# Shaping a minibinder for a Sporosarcina replication protein

The target is a replication protein from Sporosarcina, possibly just one domain of it. Its binding site spans helices and loops, combining exposed hydrophobic side chains with a polar, positively charged patch. The binder is a 73-residue helical miniprotein.

Target sequence: MYLLLDEPSFTVQTTIVMEIGFNEAFLLQHLHYRSLISTNKRDGYTWVYKTYEDWKEEIPFWSLNKIRRTIYSLESQGYLISNSSYNKMKIDRTKWYRVDYTKPIFLTQNGTLDVSN

Starting binder: EEEDAKYRKIAKKAALNLLYQVAEATNLSKEEVEKLKSAIVSGFKKAKNEDEADEVQEKFLHIFKEIYEKAKQ

The two are predicted to dock like this:
Amino acid sequence: MYLLLDEPSFTVQTTIVMEIGFNEAFLLQHLHYRSLISTNKRDGYTWVYKTYEDWKEEIPFWSLNKIRRTIYSLESQGYLISNSSYNKMKIDRTKWYRVDYTKPIFLTQNGTLDVSN
Amino acid sequence: EEEDAKYRKIAKKAALNLLYQVAEATNLSKEEVEKLKSAIVSGFKKAKNEDEADEVQEKFLHIFKEIYEKAKQ
Repeated sequence: MYLLLDEPSFTVQTTIVMEIGFNEAFLLQHLHYRSLISTNKRDGYTWVYKTYEDWKEEIPFWSLNKIRRTIYSLESQGYLISNSSYNKMKIDRTKWYRVDYTKPIFLTQNGTLDVSN
Repeated sequence: EEEDAKYRKIAKKAALNLLYQVAEATNLSKEEVEKLKSAIVSGFKKAKNEDEADEVQEKFLHIFKEIYEKAKQ
């Protein structure tokens, strides 16, 4: 998935990979794509919920340990936000995930989003 | 095992793709690109498992970051 073909605007992908790493960029891109079709809205955000087993099913060529490490890395860098408070039951191991689109690297992609006005 | 081999193949393709993107953005010479391409291919050929493949990716990511920073002023 993170092996997207060259496009006219490939600087964005290059910048993301160089900023956060190959594995992090791949998982974050995957989460972004899932977010585009998600209908799970809470607190003004669109969320994607899944267990670690769901992640493994979707990325079968990674070990579970790599999935966990990559999610923790993205959380620690502030690119991925996770939440368990929306779960109805305490034993529910599902987490709710979203991309933090307010990170500076995303705000300059269009060049006119936040400062040109 | 088989999952590790699949990951190594995917990781190598990602590194090569990033090389070509960096080369275009920074106007690397043909000689520099071929040298880096050969080093990437060799590095992933030697990687025995998932962790070693990740180490190869991190090595070349640092190299690409240096190239990009030098070119950007």

All structures and outcomes here are computed predictions, judged at the interface, and none is measured. Each round mutates the working design, the best so far, and is compared with it.

## The contact faces of helices 1 and 3

What does Tyr7Gln/Ala14Phe/Leu18Trp/Lys65Tyr do? It is predicted to destabilize the complex greatly and is dropped. Originally, binder Tyr7 hydrogen-bonds to target Asn23, Ala14 and Leu18 rest against target Phe22, and Lys65 meets target Met18. The variant has no reliable placement. The added aromatic rings may crowd the interface, but no mutation is tested separately.

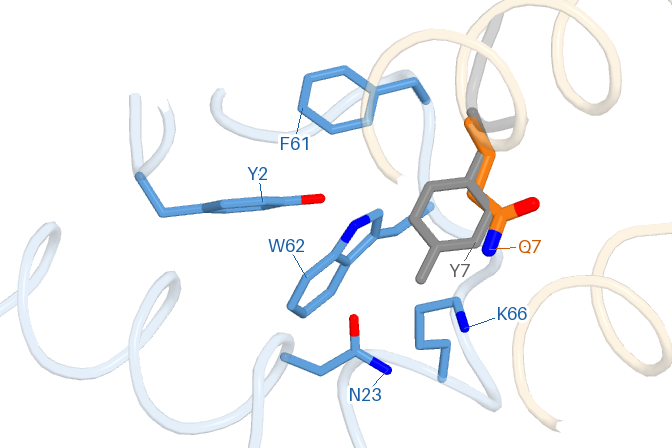
Tyr7Gln overlaid on the earlier pose near target Asn23, Trp62 and Lys66, with the old side chain gray, the new one orange and the target blue. The close-ups each come from a single predicted structure, whose polar contacts are dashed; some don't hold up in repeat predictions, and the text doesn't count them.

How does Glu1Ser fare? It is predicted to stabilize the complex and enters the working design. Neither residue at the binder's tip touches the target steadily. Binder Glu50 gains packing against target Ser63, but the contacts offer no direct explanation.

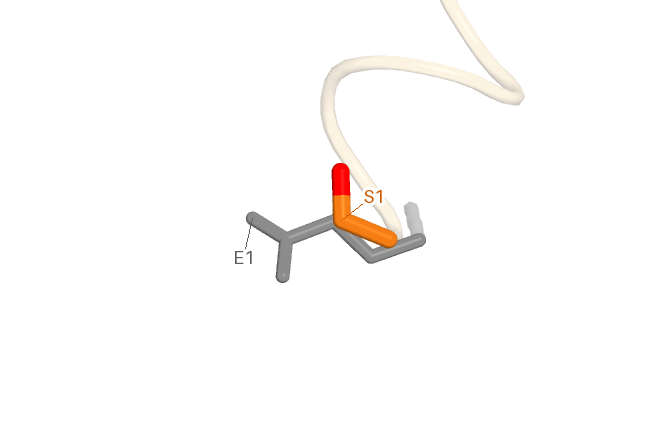
Glu1Ser, with no target residue near enough to draw.

What follows from Glu24Arg/Glu50Arg/Leu61Met/Phe64Asn? A large destabilization is predicted, so the set is discarded. Binder Glu50 had hydrogen-bonded to target Ser63 beside Lys66, while Leu61 and Phe64 covered target Met18. No dependable pose remains. Arginine near a lysine could be repelled, and asparagine offers little hydrophobic cover.

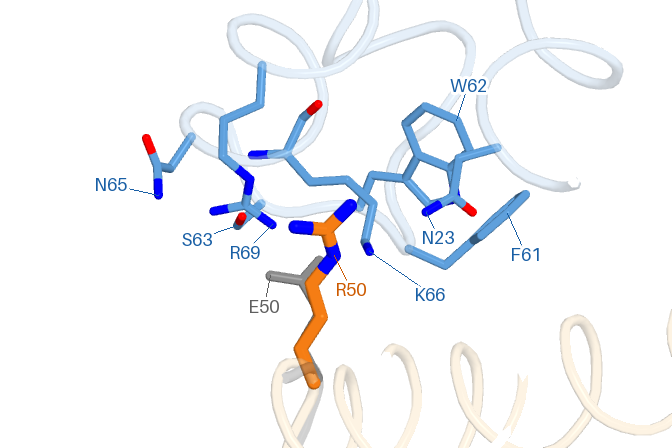
Glu50Arg overlaid on the earlier pose near target Ser63, Lys66 and Arg69.

And Lys6Val/Ile10Thr/Phe64Glu/Lys65Gly? These are also predicted to destabilize the complex severely and are left behind. Binder Lys6 and Ile10 had lain against target Phe61, and Phe64 and Lys65 against target Met18. Docking becomes uncertain, perhaps because both patches lose nonpolar surface together.

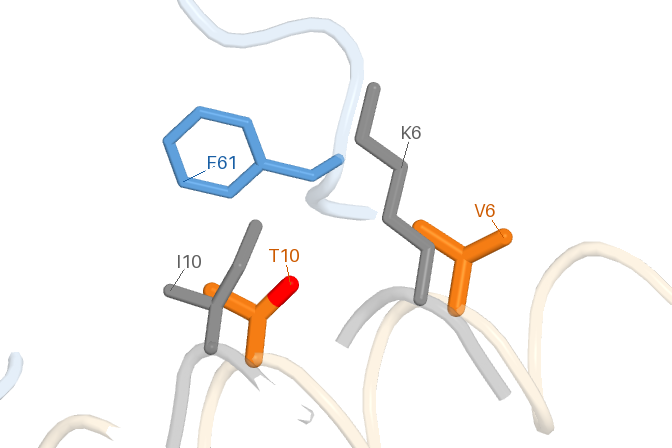
Ile10Thr and Lys6Val beside target Phe61.

What about Ile10Val/Tyr68Glu? The pair is predicted to destabilize the complex sharply and is not kept. It trims the binder side chain against target Phe61 and replaces a ring against target Met18 with a charge. With no trustworthy pose, either could be responsible.

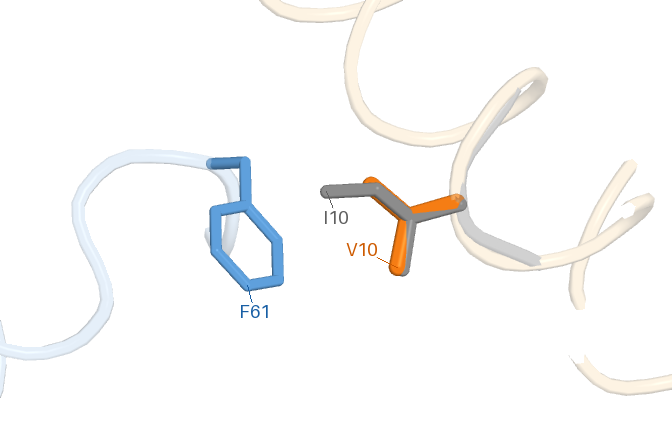
Ile10Val overlaid on the earlier pose beside target Phe61.

## Around the target's hydrophobic side chains

What happens with Tyr7Gly/Leu18Val? The complex is predicted to be more stable, and both mutations are carried forward. Binder position 7 gives up its hydrogen bond to target Asn23 and its packing on Trp62 and Lys66, now only grazing Phe61. Binder Val18 keeps target Phe22 and trades Thr14 for Val17. Elsewhere, binder Phe64 reaches target Phe22, and Glu3 swaps a salt bridge to target Lys56 for packing on Pro60. Smaller side chains may let the helices settle better, though neither mutation earns the credit alone.

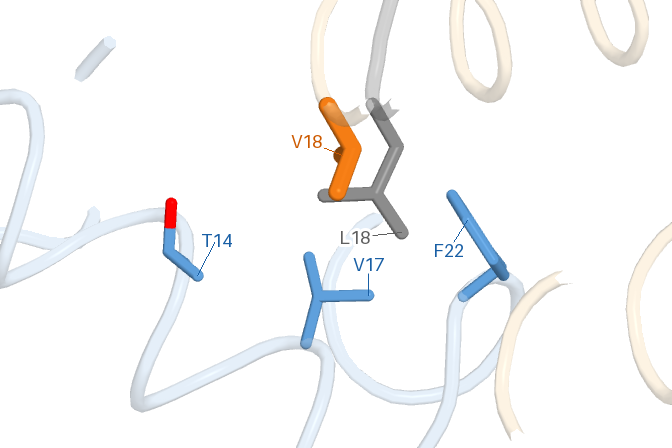
Leu18Val among target Thr14, Val17 and Phe22.

What is the effect of Tyr68Gln? It is predicted to destabilize the complex strongly, so tyrosine stays. The ring, late in binder helix 3, had rested on target Met18, and the variant cannot be placed with confidence. In this design, the hold on the methionine seems to depend on that ring.

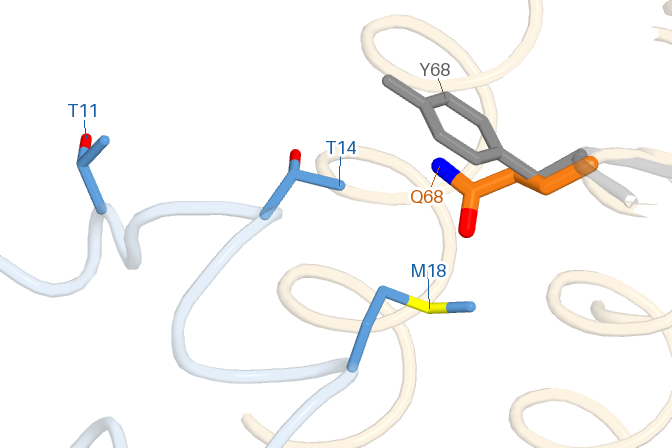
Tyr68Gln near target Thr11, Thr14 and Met18.

How does Ala14Val/Asn17Ala/Gln21Leu/Ala25Asn turn out? Predicted stability falls steeply, and the set is rejected. Binder Val14 still meets target Phe22, and positions 17 and 25 remain out of steady contact. Leu21 packs against target Thr14 and Met18 but cannot make glutamine's hydrogen bond to Thr14. The pose shifts, with binder Asp54 and Gln57 gaining hydrogen bonds while Glu50 loses one to target Ser63. New bonds evidently need not mean a better fit.

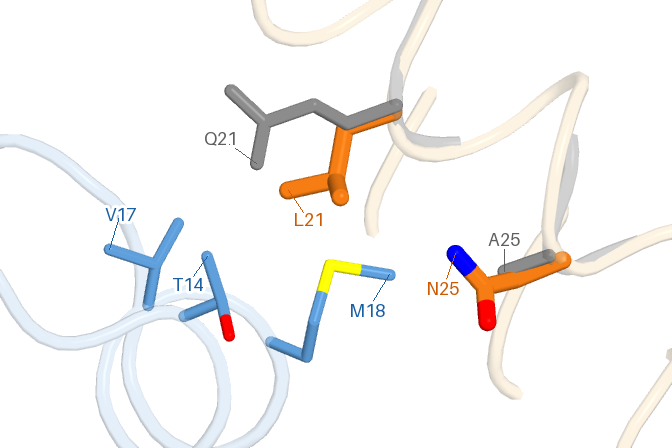
Gln21Leu and Ala25Asn near target Thr14, Val17 and Met18, with the old binder overlaid on the new pose.

Does Glu3Ile/Ala25Val matter? Predicted stability is essentially unchanged, and the working design stands. Binder Ile3 keeps target Pro60 and adds Phe61, while Val25 makes no steady contact. Extra packing at this edge appears to offer little.

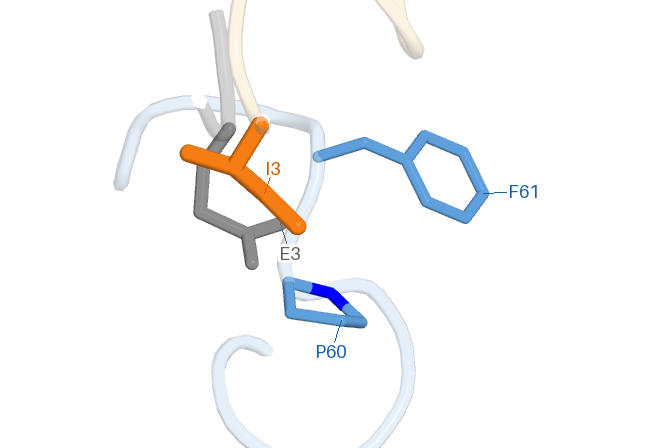
Glu3Ile beside target Pro60 and Phe61.

What does Val18Lys do? It is predicted to destabilize the complex heavily and is dropped. Binder Val18 had nestled against target Val17 and Phe22, and lysine leaves no credible pose. Burying a long, charged side chain among these nonpolar groups is probably costly.

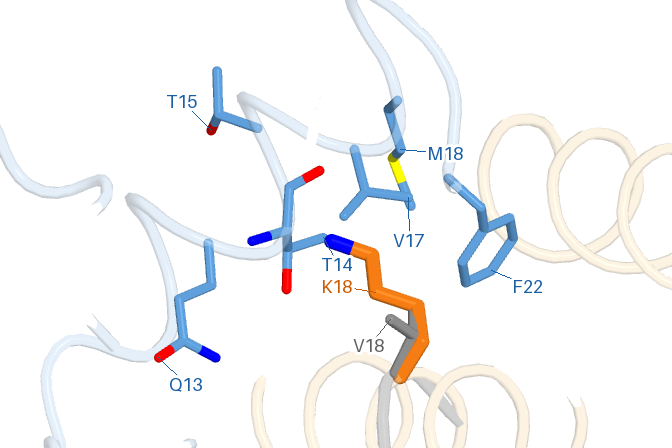
Val18Lys overlaid on the earlier pose near target Thr14, Val17, Met18 and Phe22.

## The polar patch and the neighboring Phe22 surface

What comes of Lys13Ile/Gln21Asp/Glu50Asp/Phe64Trp? A large predicted destabilization rules it out. Binder position 13 stays clear of the target, and Asp21 still hydrogen-bonds to target Thr14. The shorter Asp50 keeps the bond to target Ser63's backbone but loses the one to its side chain. Trp64 retains target Met18, yet both it and binder Leu61 lose target Phe22. Reduced reach and poorer cover of that ring may both contribute.

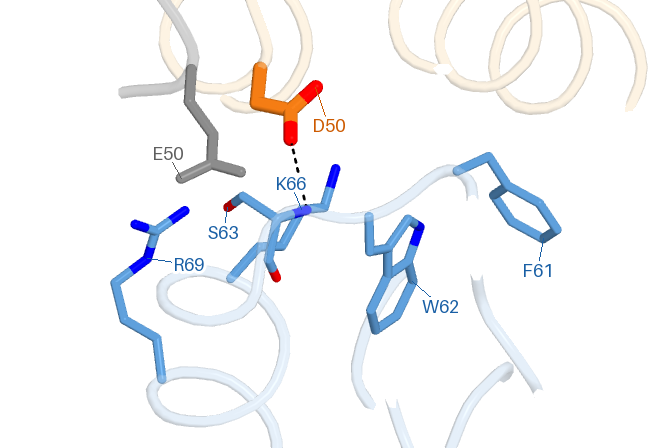
Glu50Asp near target Ser63, Lys66 and Arg69.

How about Ala15His? It is predicted to destabilize the complex and is not adopted. Histidine touches target Phe22 as alanine did, and binder Gln57 gains a hydrogen bond to target Asn23. However, binder Val18 and Leu61 lose Phe22, and Val18 also loses target Val17. The bulky polar ring seems to push its neighbors off their contacts.

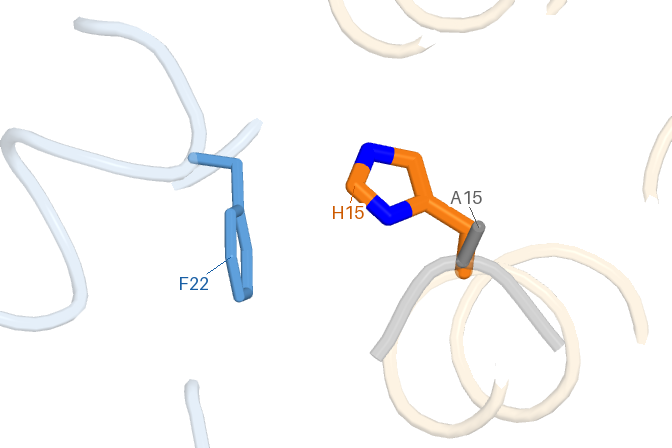
Ala15His beside target Phe22.

What results from Glu50His/Gln57Arg/Phe64Arg/Lys65Leu? The complex is predicted to be far less stable, and the set is discarded. These helix 3 positions had engaged target Ser63, Lys66, Phe22 and Met18, and now no pose is convincing. Removing an acid and adding arginines plausibly suits neither the basic patch nor the hydrophobic one.

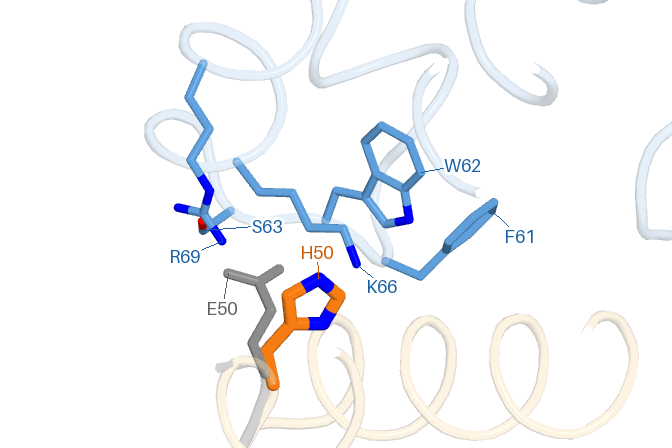
Glu50His overlaid on the earlier pose near target Ser63, Lys66 and Arg69.

And Ala14Ser/Tyr68Leu? This pair is predicted to destabilize the complex greatly and is set aside. The binder takes a different pose, in which Ser14 leaves target Phe22 and merely brushes Phe61, while Leu68 touches both target Met18 and Phe22. A hydroxyl may suit the aromatic surface poorly, but the two effects cannot be separated.

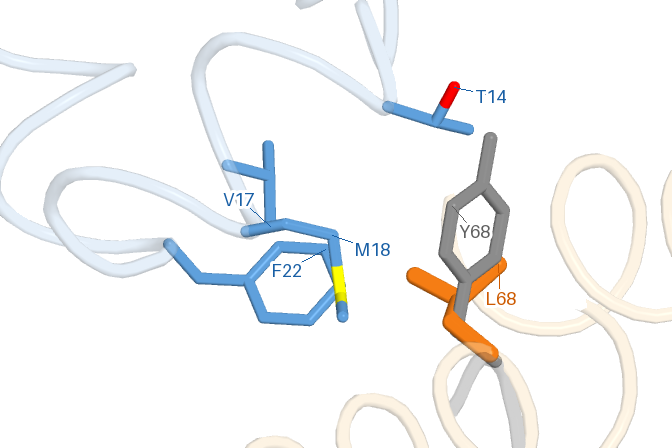
Tyr68Leu near target Met18 and Phe22, with the old binder overlaid on the new pose.

What difference does Asp54Glu make? Hardly any is predicted, so aspartate stays. Binder Asp54 hydrogen-bonds to target Asn23 and forms salt bridges with Lys66 and Arg69. Glutamate keeps only the Arg69 bridge, and binder Gln21 loses its bond to target Thr14. Negative charge here may matter more than exact geometry.

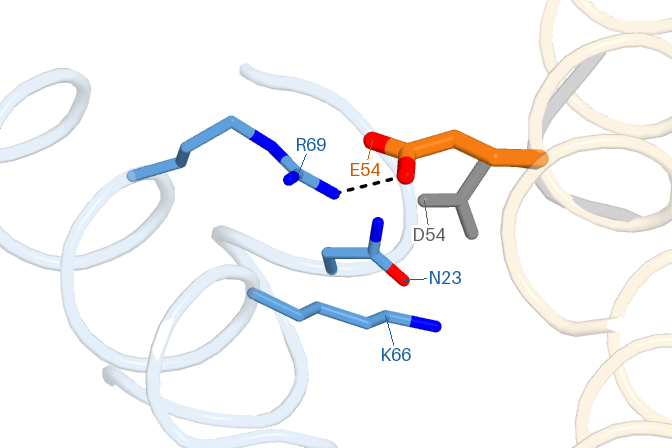
Asp54Glu near target Asn23, Lys66 and Arg69.

## The interface rim and the binder's scaffold

How does Lys6Met/Ala15Val/Ser29Pro/Tyr68Gln fare? It is predicted to stabilize the complex and becomes the working design. Binder Met6, Val15 and Gln68 keep their predecessors' contacts with target Phe61, Phe22 and Met18, respectively, while Pro29 lies in a loop without steady target contact. Binder Val18 gains target Thr14, and Gln57 hydrogen-bonds to target Asn23. Methionine and valine may cover the rings better, and proline may stiffen the loop. Tyr68Gln alone was strongly unfavorable, so its companions apparently compensate for it or change what that position needs.

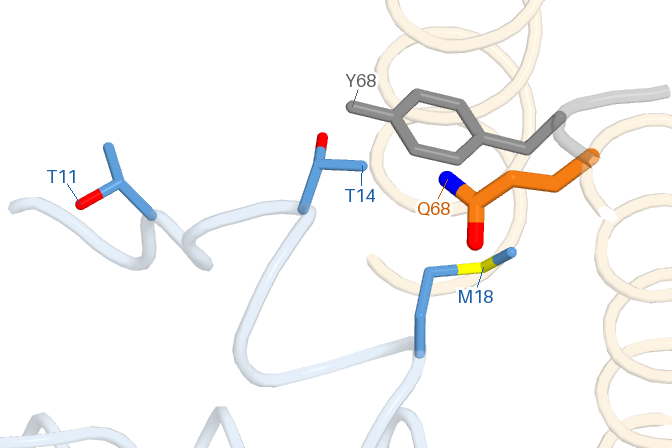
Tyr68Gln near target Thr11, Thr14 and Met18.

What happens with Glu3Thr/Val18Ala/Glu50Pro/Leu61Met? A severe destabilization is predicted, and nothing is kept. Binder Val18 and Leu61 had shared target Val17 and Phe22, Glu50 had held target Ser63, and Glu3 had touched target Pro60. The variant lacks a reliable pose. Alanine may leave a gap, and proline lacks the hydrogen-bonding carboxylate.

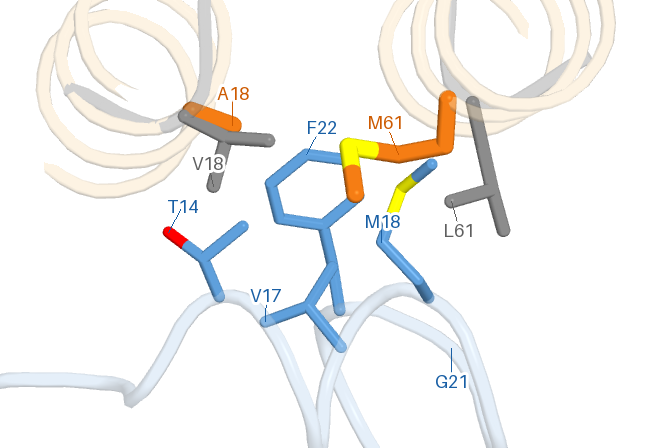
Val18Ala and Leu61Met overlaid on the earlier pose near target Val17, Met18 and Phe22.

What about Asp4Leu/Asn17Ser? The complex is predicted to be about as stable as before, and the pair is not carried forward. Neither original residue contacts the target steadily, nor does Ser17. Binder Leu4 reaches target Trp62, but Val18 loses target Thr14, so gain and loss may cancel.

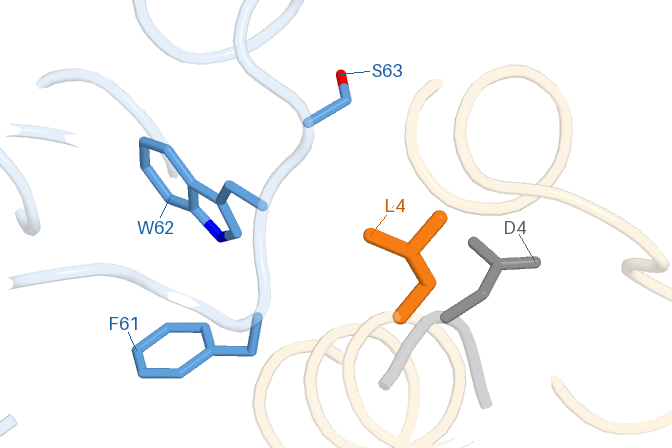
Asp4Leu near target Phe61, Trp62 and Ser63.

What does Gly43Asp do? It is predicted to destabilize the complex sharply, so glycine stays. Neither residue, in binder helix 2, makes steady target contact. Yet binder Val18, Asp54 and Phe64 lose packing against target Thr14, Lys66 and Phe22, respectively. Aspartate may disturb how the binder's own helices fit together.

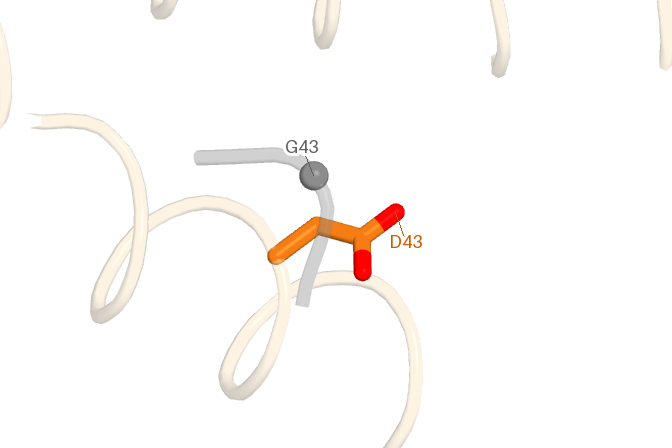
Gly43Asp, with no target residue near enough to draw.

## What this target wants from a binder

The best design carries Glu1Ser/Lys6Met/Tyr7Gly/Ala15Val/Leu18Val/Ser29Pro/Tyr68Gln. It is predicted to form a far more stable complex than the starting binder, with a confidently modelled interface.

Final binder: SEEDAMGRKIAKKAVLNVLYQVAEATNLPKEEVEKLKSAIVSGFKKAKNEDEADEVQEKFLHIFKEIQEKAKQ

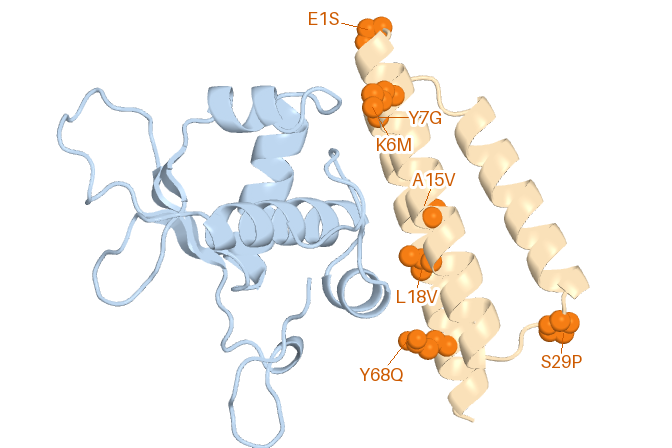
The final complex, with the target pale blue, the binder pale orange and side chains that differ from the start as orange spheres.

The predictions favor closely fitted nonpolar cover for target Val17, Met18 and Phe22. Binder helix 1 supplies compact side chains, Ala14, Val15 and Val18, and helix 3 supplies the larger Leu61 and Phe64. Binder Met6 and Ile10 cover target Phe61. Position 68 meets target Met18, and glutamine there is accepted only alongside other mutations.

At the polar patch, the models favor acids: binder Glu50 for target Ser63, and Asp51 and Asp54 for the basic surface of target Lys66 and Arg69, with glutamate also tolerated at 54. Binder Gln21 and Gln57 add hydrogen bonds to target Thr14 and Asn23.

The clearest things to avoid are lysine at binder position 18, histidine at 15 and aspartate in place of Gly43. Every variant that replaces Ala14, Glu50 or Phe64 also fares poorly, though always with other mutations present. Extra hydrophobic contacts at positions 3 and 4 bring no predicted gain in the pairs tried, so preserving the fit around target Phe22 appears to matter more than widening the interface.